The binder covers a patch of strands and neighbouring loops on a YdhG-like domain-containing protein from Chloroflexota, a surface that mixes aromatic, polar and charged side chains. All structures and binding effects described here are predicted by computation; none has been measured at the bench.

Target sequence: MTDKKIFTTIDEYISTFPGEIQAVLEKVRQTIRKAAPEAAETISYGIPTFNLNGKHLVFFAGWKHHLSLHPIPAGDEVFQQELSHYKRAKGTIQFPFDKPIPYDFVEQIVTLLQRESPEKER

Starting binder sequence: MTMDELKKFVIELAAKMKNNPELARKFKREYEKIKNDPNLDEEERLEQALDLIIDFDMILRRQ

Backbone model:
Amino acid sequence: MTDKKIFTTIDEYISTFPGEIQAVLEKVRQTIRKAAPEAAETISYGIPTFNLNGKHLVFFAGWKHHLSLHPIPAGDEVFQQELSHYKRAKGTIQFPFDKPIPYDFVEQIVTLLQRESPEKER
Amino acid sequence: MTMDELKKFVIELAAKMKNNPELARKFKREYEKIKNDPNLDEEERLEQALDLIIDFDMILRRQ
């Protein structure tokens, strides 16, 4: 079992977690892929990253009791109301493992991040 | 990952701000606040430091 080391792939990163957590992180990964099919996977700052048009689109990470996504899109008032149900730091939203992971909301976040970062052809 | 491992990312990112010393100073000040906050456990500190790094990296990429 690979411990905390220099990871070059999201597969390697996920493999270091317990089996139940691996499944959750893999589904988060697949949810992001669905929402951003043109984005490329990588590792940046030691954590899973998706890049789109040469820019960082979204990061996710597993912690002891939650997973996190960064950054949080601005969205609209409806999005902000949904966001208010979750614990967050300044630019990071947290989803505890002991509650159902809201994969539809993760998809919504990634969709918004794509819309809010449209400077691709410049 | 540990705070020591994160430190190299902090140094690298700060070096990219050499032409914006006010931004660099703000980044370093915010990092020191996280590093020295006695109310954070190690995991909270790492998560907040990563959040700061990502936030400032995205600011730089918009320049």

The binder is a helical miniprotein of 63 residues that faces the target mainly with its third helix. Every mutation is made in the binder, and each design is compared with the parent sequence, meaning the best one so far.

Problem: Binder E43, in helix 3, rests against target W63 and K64 and hydrogen-bonds to the K64 backbone. Summarise the predicted binding consequence of E43F.

Solution: Reduced binding is predicted. Phenylalanine keeps the contact with K64 but loses W63, and binder M1 leaves target G46. The ring cannot replace the backbone hydrogen bond, which probably helps anchor this end of the helix.

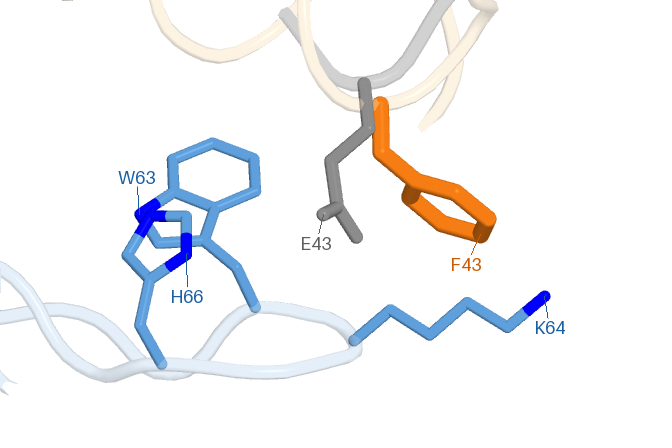
E43F beside target W63, K64 and H66, with the old side chain gray, the new one orange and target residues blue. Each close-up shows one of several predicted models, with close polar atoms joined by dashes; the text goes by what most predictions agree on, which may be fewer bonds.

Problem: Binder E5, in helix 1, lies against target K4. Explain whether E5N is expected to gain or lose affinity compared with the parent sequence.

Solution: Neither; predicted affinity is conserved, and the parent stays. The shorter, neutral asparagine only grazes target K4 and I6, suggesting that the original contact contributes little.

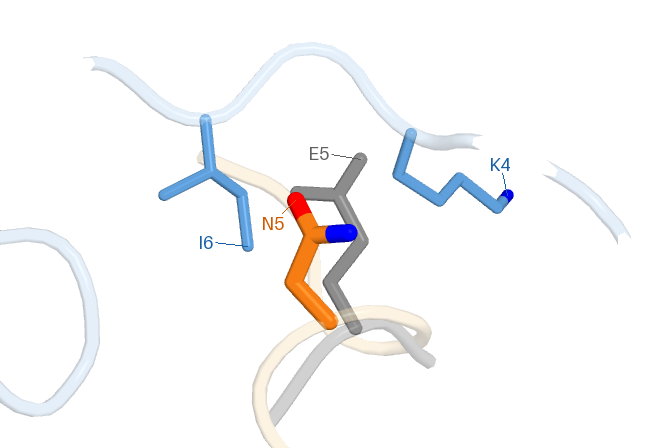
E5N near target K4 and I6.

Problem: Binder M1, in the N-terminal loop, sits against target G46. Would M1F be predicted to bind less well than the parent sequence?

Solution: Yes, less well in the model. Phenylalanine gives up G46 and merely brushes target Y45. A flexible methionine may settle against this loop more easily than a rigid ring.

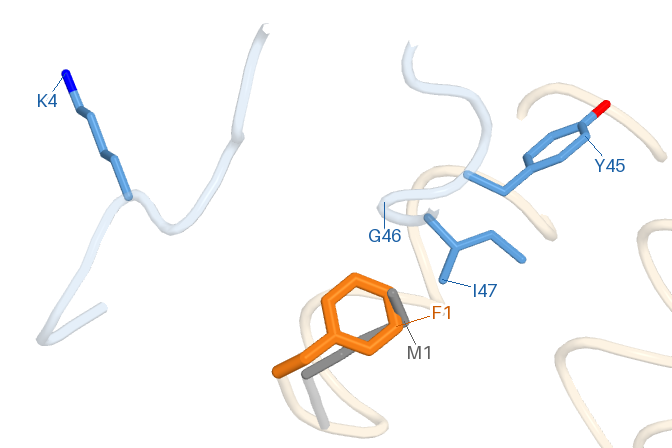
M1F near target Y45, G46 and I47.

Problem: Binder D55, in helix 3, makes only glancing contact with target H70 and K90. If the parent sequence acquires D55P, which way does predicted binding move?

Solution: Downward, most likely. Proline makes no lasting contact with the target. It also lacks the backbone NH that a helix needs, so it probably distorts the main binding helix.

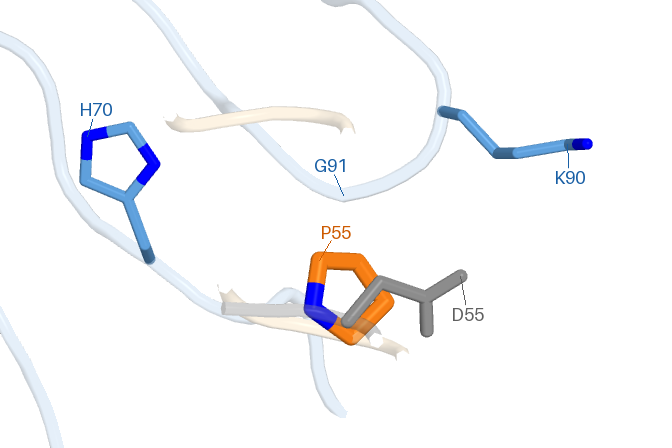
D55P near target H70, K90 and G91.

Problem: In helix 3, binder D51 hydrogen-bonds to target H70, T92 and the backbone of G91, which it also lies against. Binder I54 contacts target F59 and H70. Answer with up, down or flat: how does D51S/I54L affect predicted binding?

Solution: Up, and this design becomes the parent sequence. S51 hydrogen-bonds to target T92 and the backbones of A89 and G91, and rests on K90. L54 keeps F59 and H70 and adds Y45. Binder I34 and Q48 now meet target K90 and binder E47 meets A89, although binder M58 leaves H56. Small serine may let the target loop come closer while leucine fits the aromatic patch better, but neither mutation can be credited alone.

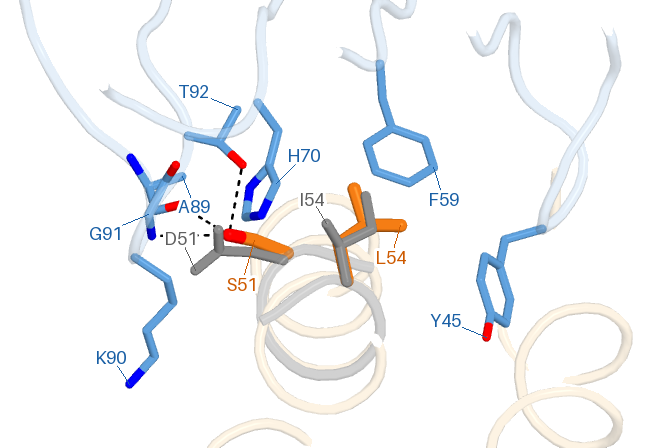
D51S/I54L among target Y45, F59, H70 and the loop from A89 to T92.

Problem: In the new parent, binder E43 still contacts target W63 and K64 and bonds to the K64 backbone. Summarise the expected effect of E43K on binding.

Solution: Reduced binding is expected. Lysine hardly reaches K64 and loses both W63 and the hydrogen bond. As with phenylalanine, the missing bond is a plausible cause, and a positive charge beside K64 may add repulsion.

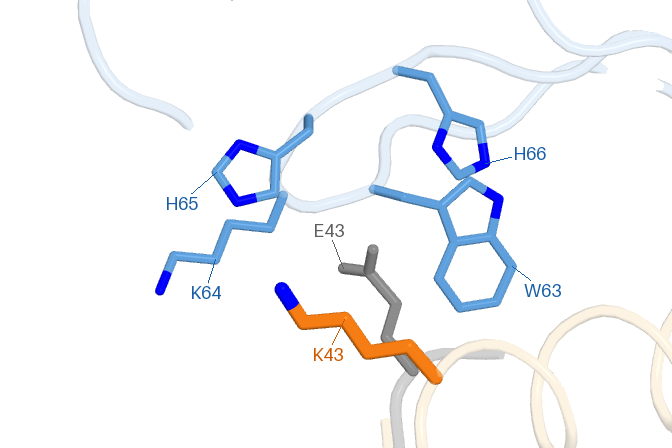
E43K beside target W63, K64, H65 and H66.

Problem: Binder E47, in helix 3, contacts target W63, H66, A89 and Q94, hydrogen-bonding to H66 and Q94. Explain whether E47W gains or loses predicted affinity.

Solution: It loses affinity in the prediction. Tryptophan touches the same residues without those hydrogen bonds. Binder S51 also loses its bonds to the A89 and G91 backbones, and binder D55 loses one to target H70 that is present in the parent. A new salt bridge from binder E30 to target K90 does not compensate. The bulky ring probably disrupts a polar network.

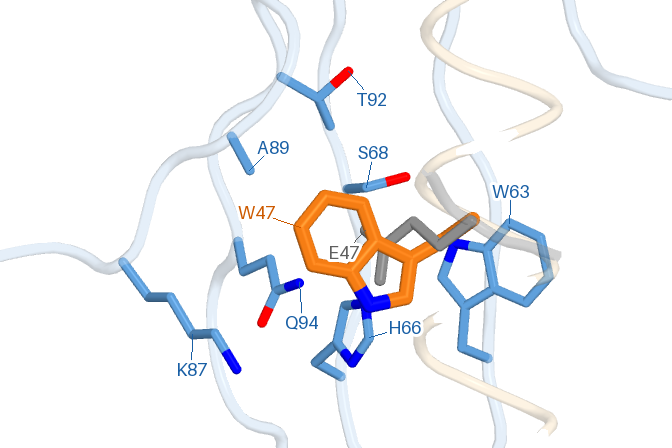
E47W among target W63, H66, A89 and Q94.

Problem: Binder L46, in helix 3, leans on target W63, close to where binder E43 holds W63 and K64. Would E43L/L46Y be expected to bind less well than the parent sequence?

Solution: Yes, weaker binding is predicted. L43 still touches W63 and K64, and Y46 touches W63, but the K64 backbone bond is gone. Binder M1 shifts from target G46 to W63. Binder E47 gains a bond to W63 while leaving A89 and Q94, and binder E30 pairs with target K90. The lost backbone bond fits the earlier results at position 43, though tyrosine may share the blame.

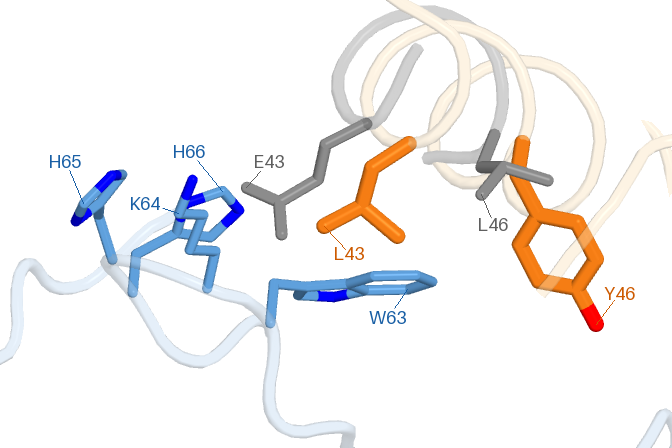
E43L/L46Y beside target W63, K64, H65 and H66.

Problem: Binder L13, in helix 1, just grazes target Y45. Suppose the parent sequence acquires L13I: in which direction does computed binding move?

Solution: Probably nowhere; it stays flat, and the parent is kept. Isoleucine likewise grazes Y45. Binder F9 gains target G46 and binder K16 bonds to Y45, while S51 loses contact with K90. A conservative swap at the rim seems to matter little.

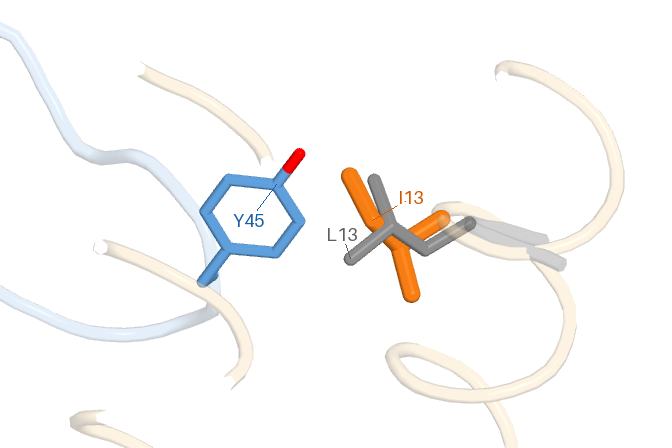
L13I near target Y45.

Problem: Binder D57, in helix 3, lies against target Y45 and hydrogen-bonds to it. Answer with up, down or flat: what does D57V do to predicted binding?

Solution: Up, so D57V joins the parent sequence. Valine keeps the Y45 contact without the hydrogen bond, and binder M58 regains target H56. A nonpolar side chain probably suits the tyrosine ring better than a carboxylate, which is costly to shield from water.

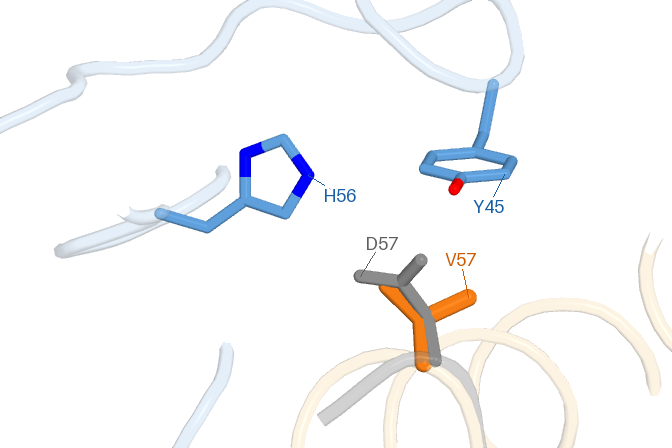
D57V beside target Y45 and H56.

Problem: Binder R61, near the end of helix 3, rests on target H56. Summarise the modelled binding consequence of R61Q.

Solution: Enhanced binding is predicted, and R61Q is carried forward. Glutamine contacts target K55 as well as H56 and hydrogen-bonds to the H56 backbone, while binder S51 gains a bond to target H70. The amide appears well placed to pair with the strand, and removing a positive charge near K55 may also help.

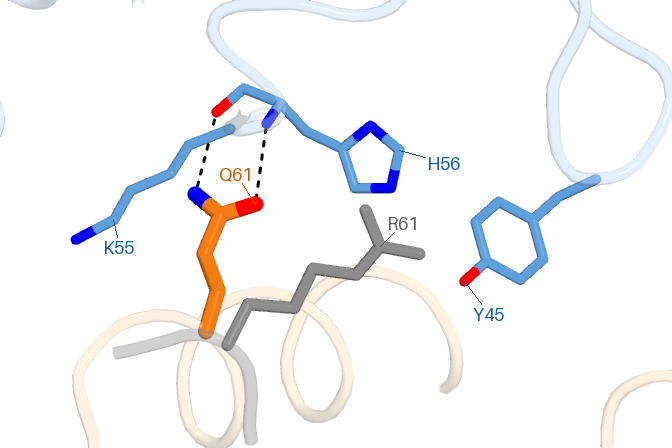
R61Q beside target Y45, K55 and H56.

Problem: Binder L46 still leans on target W63. Explain whether L46Q is predicted to gain or lose affinity relative to the parent sequence.

Solution: Neither; computed affinity is conserved, and leucine stays. Glutamine also lies against W63. Binder I53 presses closer to target Y45, while S51 loses its H70 bond. Position 46 apparently does not need a strictly hydrophobic side chain.

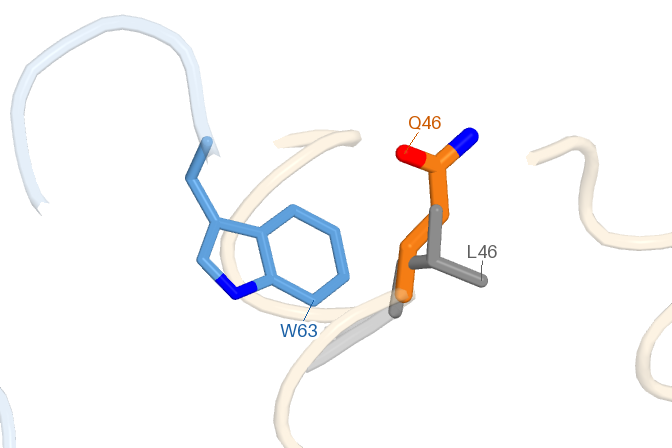
L46Q beside target W63.

Problem: Binder L54 contacts target Y45, F59 and H70, and binder E43 retains its hold on W63 and K64. Would E43A/L54V bind less well than the parent sequence in the model?

Solution: Yes, less well by prediction. Alanine scarcely reaches W63 and loses K64, while valine keeps F59 and H70 but loses Y45. Binder I53 moves onto Y45, but binder E47 loses its W63 bond and its contacts with A89 and Q94. Both side chains may be too short, and their effects cannot be separated.

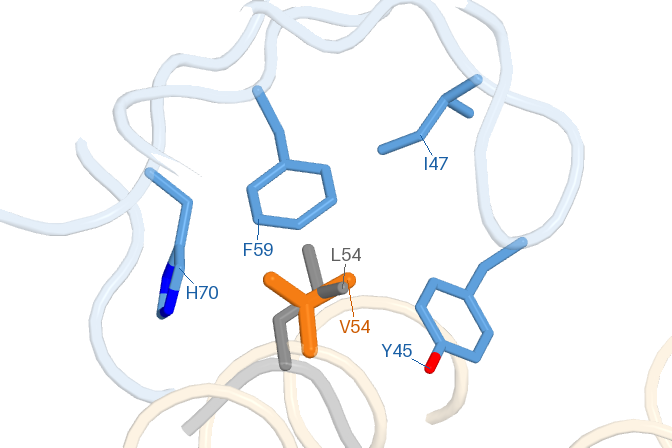
L54V among target Y45, I47, F59 and H70.

Problem: Binder Q61 touches target K55 and H56 and bonds to the H56 backbone. If the parent sequence takes on Q61H, which way is binding expected to move?

Solution: Downward, most likely. Histidine keeps only the side-on contact with H56, much as arginine did. Its ring probably cannot reach the backbone as glutamine's flexible amide does.

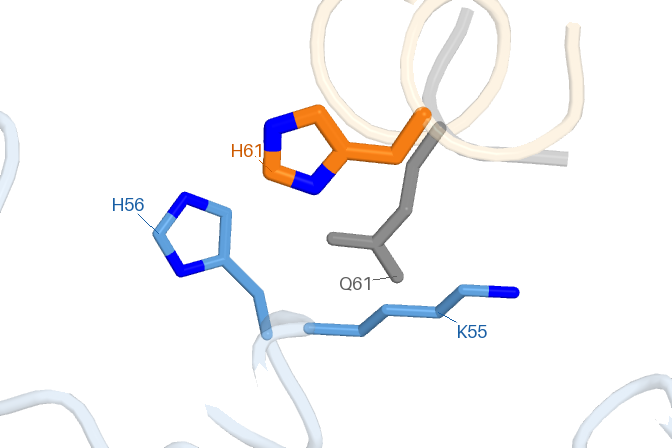
Q61H beside target K55 and H56.

Problem: Binder D55 hydrogen-bonds to target H70. Answer with up, down or flat: how does D55N affect computed binding?

Solution: Flat, so aspartate stays. Asparagine keeps the H70 bond and adds another to the target K90 backbone. However, binder E47 loses its W63 bond and A89 contact, and S51 loses its H70 bond. These changes may cancel, and the negative charge seems dispensable.

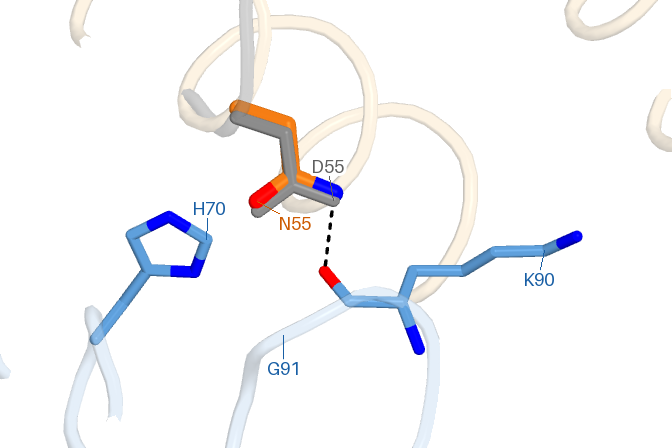
D55N near target H70, K90 and G91.

Problem: Binder I53, in helix 3, only brushes target Y45 in the parent sequence. Summarise the predicted binding consequence of I53W.

Solution: Greatly reduced binding is predicted. Tryptophan makes fuller contact with Y45, and binder S51 loses its bond to target H70. These contacts do not explain so large a drop; the big ring may crowd the binder's own helices.

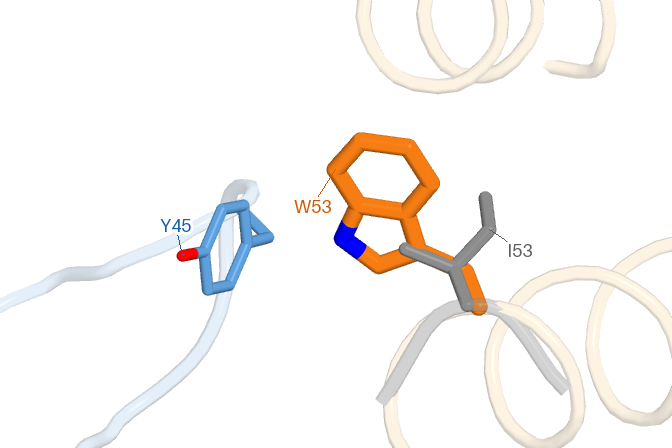
I53W beside target Y45.

The best design overall carries D51S/I54L/D57V/R61Q. It is predicted to bind far better than the starting sequence, with a confidently modelled interface.

Final binder sequence: MTMDELKKFVIELAAKMKNNPELARKFKREYEKIKNDPNLDEEERLEQALSLILDFVMILQRQ

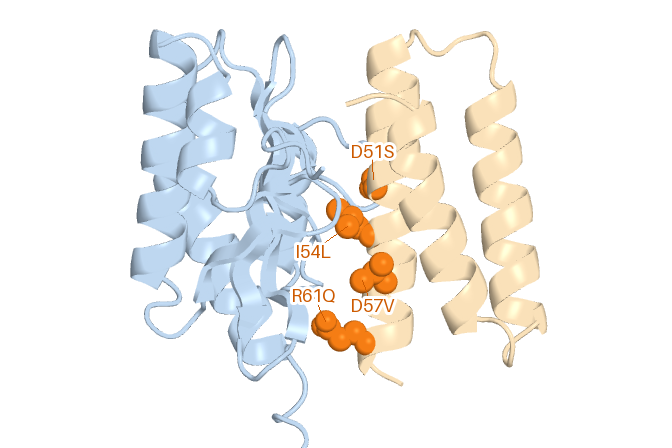
The whole final complex, with the target pale blue, the binder pale orange and the side chains that differ from the start as orange spheres.

The predictions favor a binder whose third helix has a nonpolar middle held in place by hydrogen bonds. In that middle, binder L50 covers target I47 and W63, L54 meets Y45, F59 and H70, V57 lies on Y45, and M58 touches H56 and P71. Outside the helix, binder M1 and F9 contact target G46 and Y45.

Among the polar positions, the predictions favor glutamate at 43 for the target K64 backbone, glutamate at 47 for W63, H66 and Q94, and glutamine at 61 for the H56 backbone. A small serine at 51, tested only together with L54, suits the target loop from A89 to T92. Position 55 accepts aspartate or asparagine facing H70, and positions 5, 13 and 46 tolerate the modest swaps tried.

The predictions argue against replacing E43 or Q61 with side chains that lose their backbone bonds, putting proline in helix 3, and placing bulky aromatic rings at binder positions 1, 47 and especially 53.